Side-chain substitutions in a minibinder against 3-hydroxylacyl-ACP dehydratase

The target is 3-hydroxylacyl-ACP dehydratase from Desulfovibrio.

Target sequence: MIQPVPVTDLLPHRPPMLLLDALESFSAQAARAVLEVRADNPFLRPNGLLERAAFAEMLAQCFAAGTGACLRAAGQRAPGWGYLAALRDVIVHDDARLGQRLAVTVCLTARLGNIAVVTGEVWCGEKLLASGQIKVFLPEEE

Starting binder sequence: MSNEEILFEAIFILVDFIHKYLPNASAEKRQEISRAGAEVYAKYKDVEELPVEEVIRKMAEDVLARVNSDAPKEENEEIVKIVMEIVDEIVN

Backbone model:
């Protein structure tokens, strides 16, 4: 059982632009992270609902954190910076709201050069909030 | 994409680019960059009287003034141009 890894060691982002609280598990192809929607979140709309664009960014950050964790486990530098989430196909099934605790899961489903096709989901308990895929630019190494 | 989604995407693109542009930034500097991004997003997210492109430009200039003010003006102008090009490709 791997203890949660603080994502500040894995990504250049810092709160509040860092959306994830912890990386709970990771492998070469998949990752799971968690977060709480807090009152001081600048992406929380006045009605208490989180900006829907944040779901795709959660997937991107989760994948980047998992990739960084794998590199660090292999004794390499974790280059989390510069990941861009482009070409999004993410469906929002329900909104995230203030006070919810969310789980984010991602899986690498294809890689074409420096572009990764990543599928993922965002859950609150047993309720699926968002699902779909994104394409992310992988950082250049070395 | 809605204007709200475009502004959200734009601020993350800008902040991601700045982190990459400053690869040796300290943890304190990275905190400053992320705080600036969030503060500037909050400042501009409800501006409705300007074209979204102009709002994005103002956000980019504001973040750079906060976190990269010691750089030559021409350097920051080039960063703004690059970010605007990236955002334009995503919107179109």
């Amino acid at each position: 059982m791997i203890q949660p890894v603080p994502v500040t060691d894995l990504l250049p982002h810092r709160p509040p632009m860092l959306l994830l609280d912890a990386l709970e598990s990771f492998s070469a192809q998949a990752a799971r992270a968690v977060l709480e929607v807090r009152a001081d979140n600048p992406f929380l709309r006045p009605n208490g609902l989180l900006e829907r664009a944040a779901f795709a960014e959660m997937l991107a950050q989760c994948f980047a954190a998992g990739t960084g964790a794998c590199l660090r486990a292999a004794g390499q530098r974790a280059p989390g910076w510069g990941y861009l989430a482009a070409l999004r196909d993410v469906i929002v099934h329900d909104d995230a709201r203030l006070g919810q605790r969310l789980a984010v899961t991602v899986c690498l489903t294809a890689r074409l050069g420096n572009i990764a096709v990543v599928t993922g989901e965002v859950w609150c308990g047993e309720k699926l909030l968002a699902s779909g895929q994104i394409k992310v630019f992988l950082p250049e190494e070395e | 994409m809605s204007n709200e989604e475009i502004l959200f995407e734009a601020i993350f693109i800008l902040v991601d680019f700045i982190h990459k542009y400053l690869p040796n930034a300290s943890a304190e500097k990275r905190q400053e960059i992320s705080r600036a991004g969030a503060e500037v997003y909050a400042k501009y997210k409800d501006v409705e009287e300007l074209p979204v492109e102009e709002v994005i430009r103002k956000m980019a200039e504001d973040v750079l003034a906060r976190v990269n003010s010691d750089a030559p003006k021409e350097e920051n102008e080039e960063i703004v141009k690059i970010v605007m090009e990236i955002v334009d490709e995503i919107v179109n």

Every structure and every effect on binding described here comes from computation, not from experiment.

1. The first variant combines F8A and A27E. In the starting binder, F8 on helix 1 lies against target F43, E51, A53, A54 and E57, while A27 on helix 2 has no steady partner. What the pair produces is far weaker predicted binding. The variant cannot be placed reliably on the target, and this comparison alone cannot separate the effects of the two substitutions.

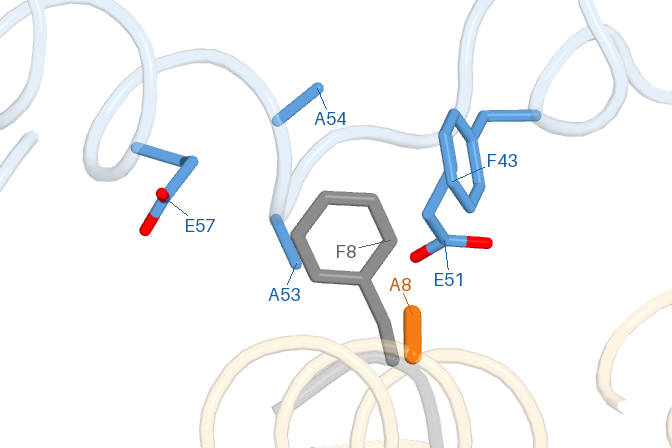
F8A laid onto the starting pose, with the old side chain gray, the new one orange, and target F43, E51, A53, A54 and E57 blue. Throughout, dashed lines are the polar contacts of just the one model drawn; the discussion ignores those that don't recur across predictions.

2. F8A is made alone, shortening the binder side chain that meets target F43, A53 and their neighbours. Predicted affinity goes down sharply from the start, again without a dependable pose. Losing the ring is therefore sufficient, probably because a methyl group cannot cover the same nonpolar surface.

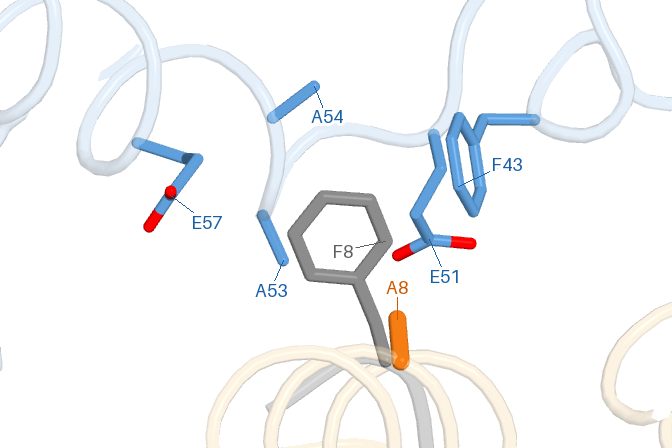
F8A laid onto the starting pose beside target F43, E51, A53, A54 and E57.

3. R30M and A38K alter binder helix 2, where R30 touches target P12 and A38 sits against target P16 and P42. The computed binding call is a large loss, and the starting design stays. No trustworthy pose emerges. A long, charged lysine may fit poorly against the prolines, but R30M could also contribute.

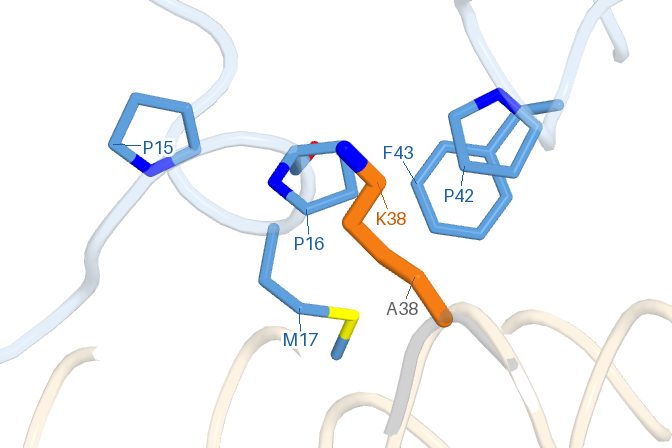
A38K superimposed on the starting pose near target P15, P16, M17, P42 and F43.

4. F17V puts a smaller, branched side chain at a binder helix 1 position with no consistent target contact. What it produces is tighter predicted binding, and the variant becomes the best design so far. Binder V17 and I86 now both touch target Y83, and binder I90 reaches target A85. Removing the bulky ring may let helices 1 and 4 settle against this target strand.

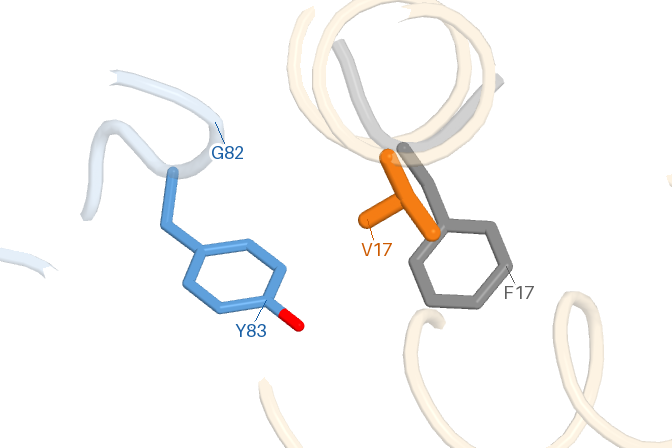
F17V beside target G82 and Y83.

5. F12M replaces a ring on binder helix 1 that contacts target M17, L19, F43 and E57. Predicted affinity falls steeply, and F12 is retained. The methionine keeps target M17 and E57 but misses L19 and F43, and binder V17 parts from target Y83. Hydrophobicity alone seems insufficient here, since a narrow, flexible chain lacks the broad face of a ring.

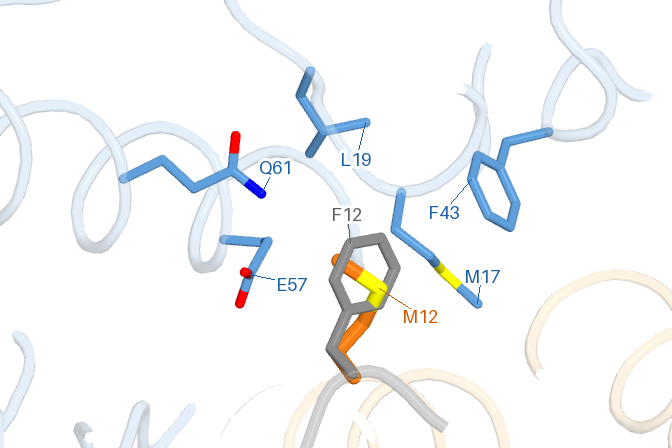
F12M among target M17, L19, F43, E57 and Q61.

6. I82L moves the branch point of a binder helix 4 side chain that rests on target Y83. The computed call is essentially no change, so I82 stays. L82 has no steady partner, and the contacts gained with F17V disappear, while binder D16 and V17 pick up target L84. The strand appears to accept alternative packing arrangements of similar worth.

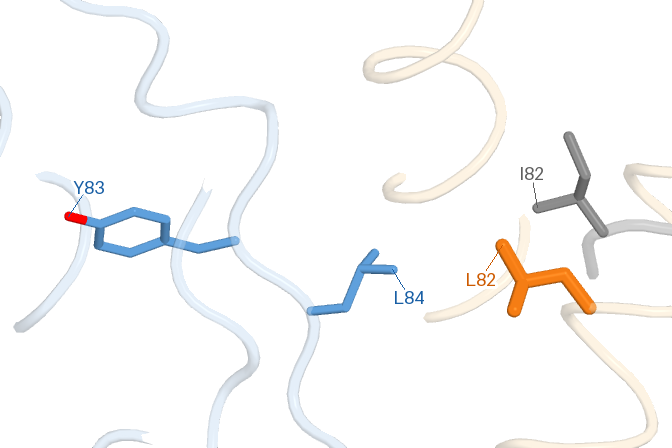
I82L near target Y83 and L84.

7. F8D puts a carboxylate in place of the binder ring lying on target F43, E51, A53 and A54. The result is much weaker predicted binding, and the variant is set aside. There is no reliable pose to inspect, but aspartate would both forfeit the nonpolar packing and bring negative charge near target E51 and E57.

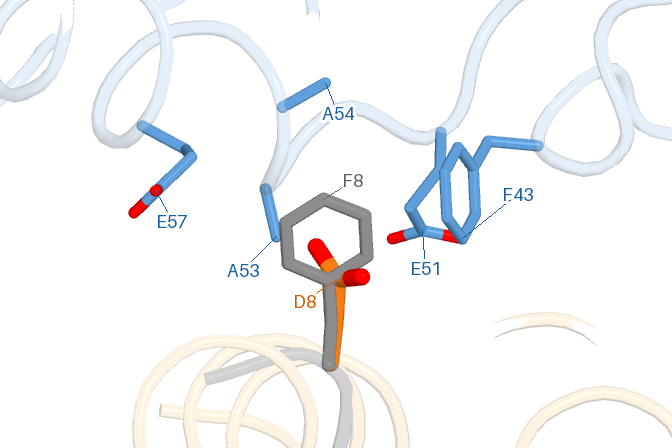
F8D laid onto the earlier pose beside target F43, E51, A53, A54 and E57.

8. A38I enlarges the small binder residue facing target P16 and P42. Predicted affinity drops far below that of the best design so far, and the binder finds no convincing placement. Because isoleucine is nonpolar like alanine, crowding is the likely cause. The same limit on size would fit the variant containing A38K.

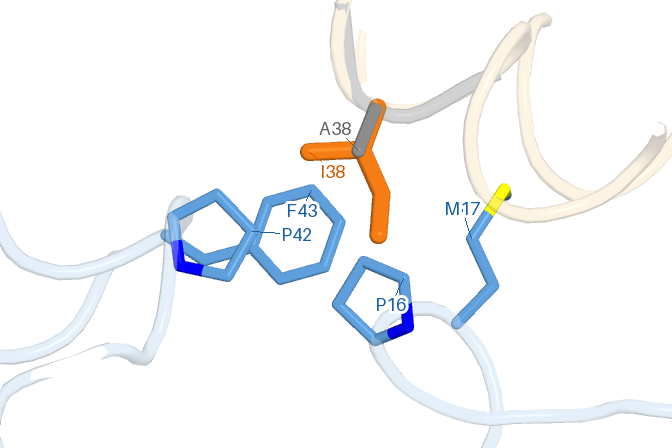
A38I superimposed on the earlier pose near target P16, M17, P42 and F43.

9. D16H changes a binder helix 1 residue that hydrogen-bonds to target H13, touches Y83 and lies near the like charge of E57. The modelled binding call is no appreciable change, and D16 remains. Histidine instead lies along target W81 through L84 and hydrogen-bonds to the G82 backbone. Binder I13 and I86 gain target L84 as the contacts from F17V lapse, so gains and losses plausibly cancel.

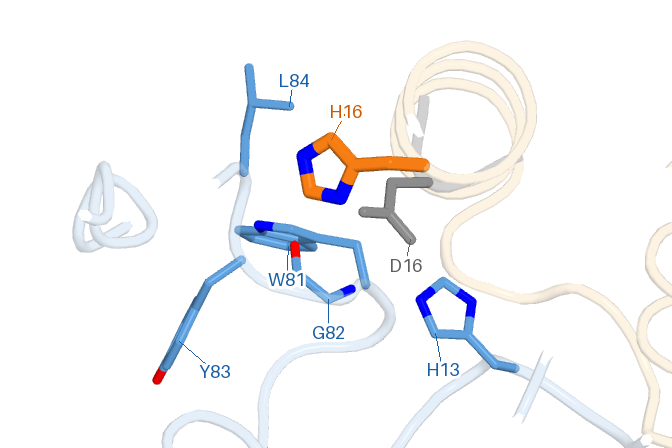
D16H with target H13, W81, G82, Y83 and L84.

10. S34W replaces a serine on binder helix 2 that hydrogen-bonds to the backbone of target R14 and nestles against R14 and M17. What it produces is far weaker predicted binding, so serine is kept. No credible pose results. The helix probably runs too close to this target loop to admit an indole, and the serine's hydroxyl is lost as well.

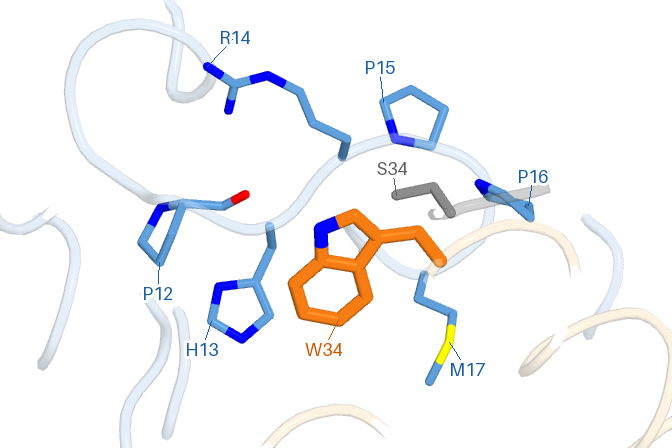
S34W laid onto the earlier pose against the target loop from P12 to M17.

11. F8Y adds a hydroxyl to the binder ring on target F43, E51, A53 and A54, while D16N neutralizes the binder's hydrogen-bond partner for target H13. Predicted affinity goes down, and neither is adopted. Both residues keep their packing, and N16 retains the H13 bond while adding one to the target Y83 backbone. Elsewhere, binder R30 and I90 lose target R14 and A85, respectively. These contacts do not show which substitution is responsible.

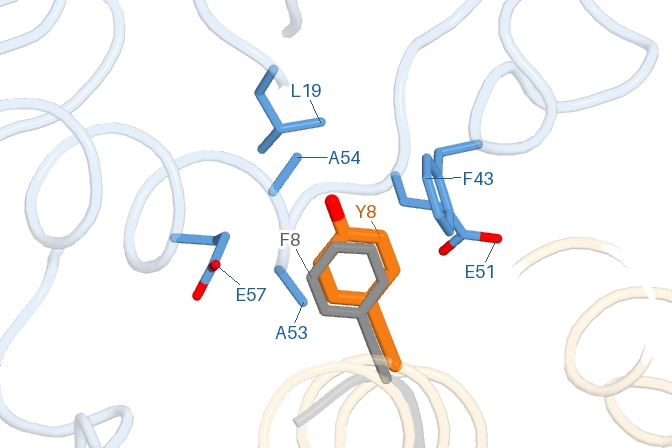
F8Y among target L19, F43, E51, A53, A54 and E57.

12. K20Y exchanges a lysine on binder helix 1, resting against target Y83, for an aromatic residue. The computed binding call is a gain, and K20Y joins F17V in the best design so far. The tyrosine only grazes target W81, however, and the packing gained with F17V is absent. The modelled contacts leave this improvement unexplained.

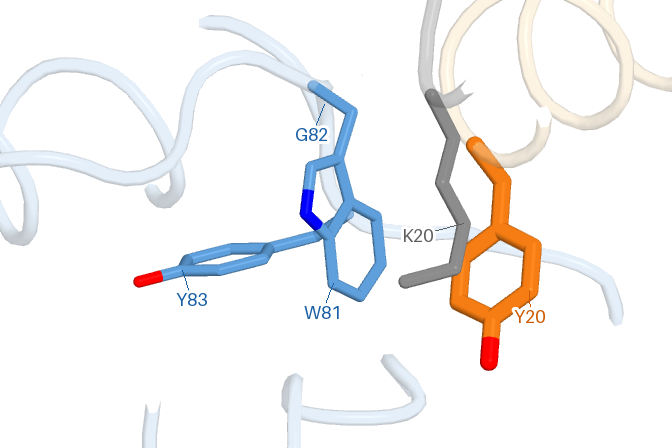
K20Y near target W81, G82 and Y83.

13. H19F and A27E are made together. Binder H19 on helix 1 touches target P12, whereas binder A27 has no regular contact. The pair produces tighter predicted binding, and both are carried forward. F19 spans target P12 and H13, and E27 forms a salt bridge with target R14, although binder Q31 loses its hydrogen bond to the target P15 backbone. Broader ring packing, charge pairing or both could account for the gain.

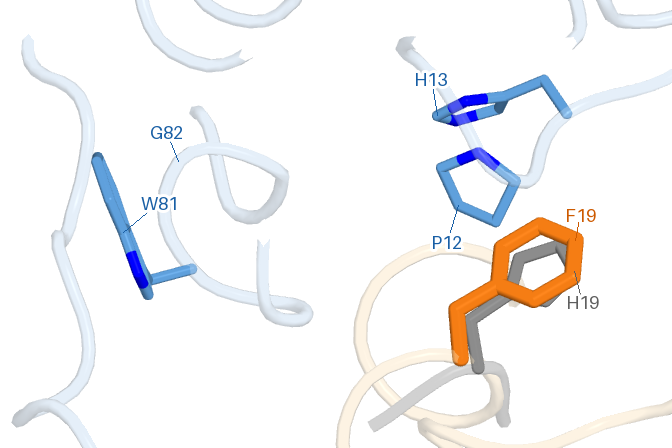
H19F beside target P12, H13, W81 and G82.

14. E27D shortens the binder glutamate that lies along target R14 and pairs with its charge. Predicted affinity stays about the same, and E27 is kept. Aspartate preserves the salt bridge without the accompanying packing, suggesting that the length of the acidic side chain matters little.

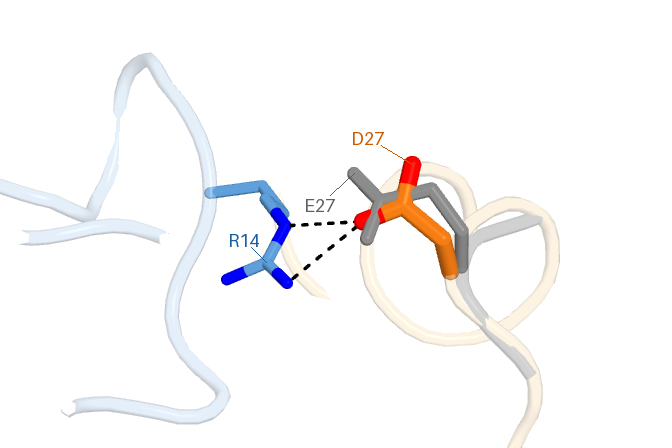
E27D beside target R14.

15. F12Y and E89D alter the binder ring on target M17, L19, F43 and E57, and a helix 4 glutamate that just brushes target L87. The computed call is no real change, and neither is retained. Y12 loses target L19 but hydrogen-bonds to the M17 backbone, while D89 has no lasting contact. Taken with F12M, this suggests that the aromatic ring is what counts at position 12.

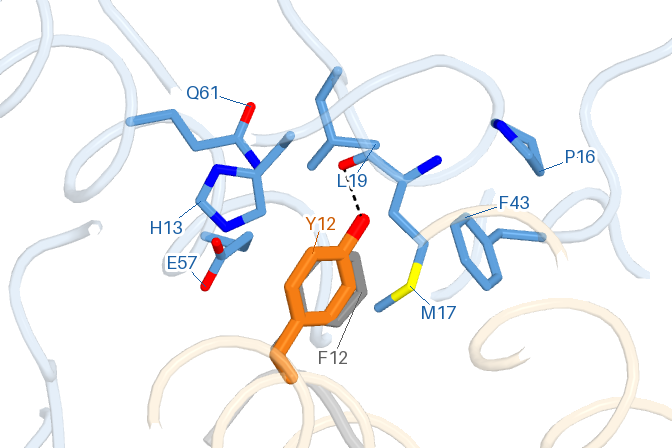
F12Y among target H13, P16, M17, L19, F43, E57 and Q61.

16. E9Q removes the charge from a binder helix 1 residue lying against target R88. What it produces is practically unaltered predicted binding, so the best design so far stands. Glutamine touches R88 just as glutamate does. The salt bridge seen here in the starting design is already absent before this substitution, which may be why the charge is dispensable.

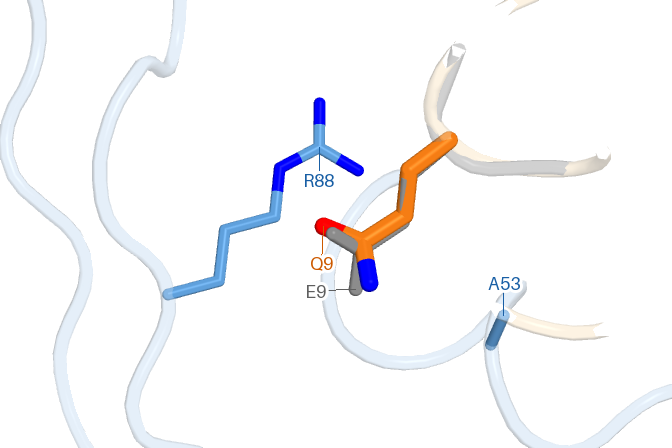
E9Q with target A53 and R88.

17. E9L puts a nonpolar side chain in place of the same binder glutamate beside target R88. Predicted affinity goes up, and the substitution is carried forward. L9 contacts target A53 instead, binder I13 gains target L84, and binder V17 and Y20 meet target Y83, though binder I11 and D16 give up some packing. Since removing the charge with glutamine makes little difference, the benefit probably comes from hydrophobic contact.

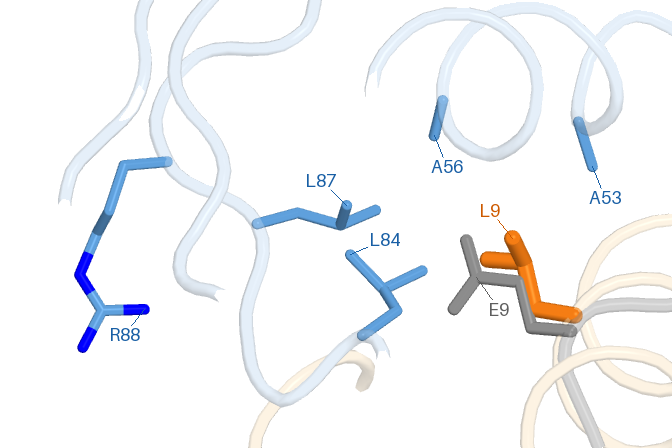
E9L among target A53, A56, L84, L87 and R88.

18. E4R reverses a charge on binder helix 1 close to target E51, and A42L enlarges a binder helix 2 residue with no steady contact. The computed binding call is roughly no change, and neither is kept. R4 forms a salt bridge with target E51 but also approaches the positive target R45, while L42 scarcely reaches target P42. Attraction and repulsion may partly offset each other.

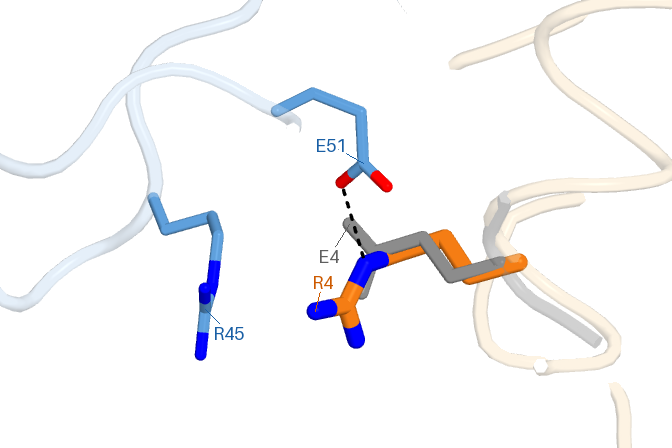
E4R with target R45 and E51.

19. E4R, at the binder site near target E51, is now paired with Q31E, which changes a helix 2 glutamine resting on target R14. Predicted binding is essentially unaltered, and the pair is not adopted. R4 again bridges to E51, this time without a close approach to target R45, and E31 touches R14 without forming a salt bridge. Repulsion by R45 thus seems an incomplete explanation, and the E51 bridge may simply be worth little, as is common for ion pairs exposed to water.

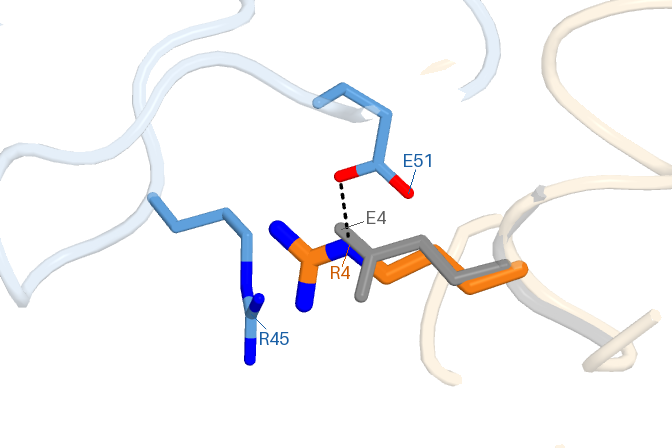
E4R, in the variant with Q31E, beside target R45 and E51.

The best design overall is variant 17, which carries E9L, F17V, H19F, K20Y and A27E. Its interface is modelled with confidence, and its predicted binding is far stronger than that of the start.

Final binder sequence: MSNEEILFLAIFILVDVIFYYLPNASEEKRQEISRAGAEVYAKYKDVEELPVEEVIRKMAEDVLARVNSDAPKEENEEIVKIVMEIVDEIVN

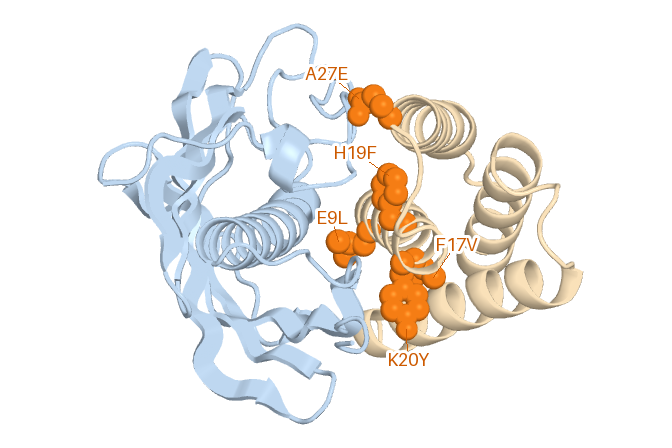
The final complex, with the target pale blue, the binder pale orange and the side chains that differ from the start as orange spheres.

The predictions favor a binder whose helix 1 presents a largely nonpolar face, anchored by aromatic rings at positions 8 and 12. Binder F8 covers target F43, A53 and A54, and binder F12 covers target M17, L19 and F43. Tyrosine appears tolerated at 12 but is doubtful at 8, where it is tested only alongside D16N. Leucine is favored at 9, against target A53. Valine at 17 and tyrosine at 20 both meet target Y83 in the final model, where the tyrosine also reaches target F137 and P139.

Along the target loop from P12 to M17, the predictions favor binder F19 together with an acidic residue at 27, facing target R14, though their separate contributions are unknown. They also favor small residues where helix 2 meets that loop, with serine at 34 and alanine at 38.

The changes to avoid are removing either anchoring ring and adding bulk at binder position 34 or 38. Pairing a charge with target E51, or merely trading contacts along the target strand at Y83 and L84, brings no clear predicted benefit.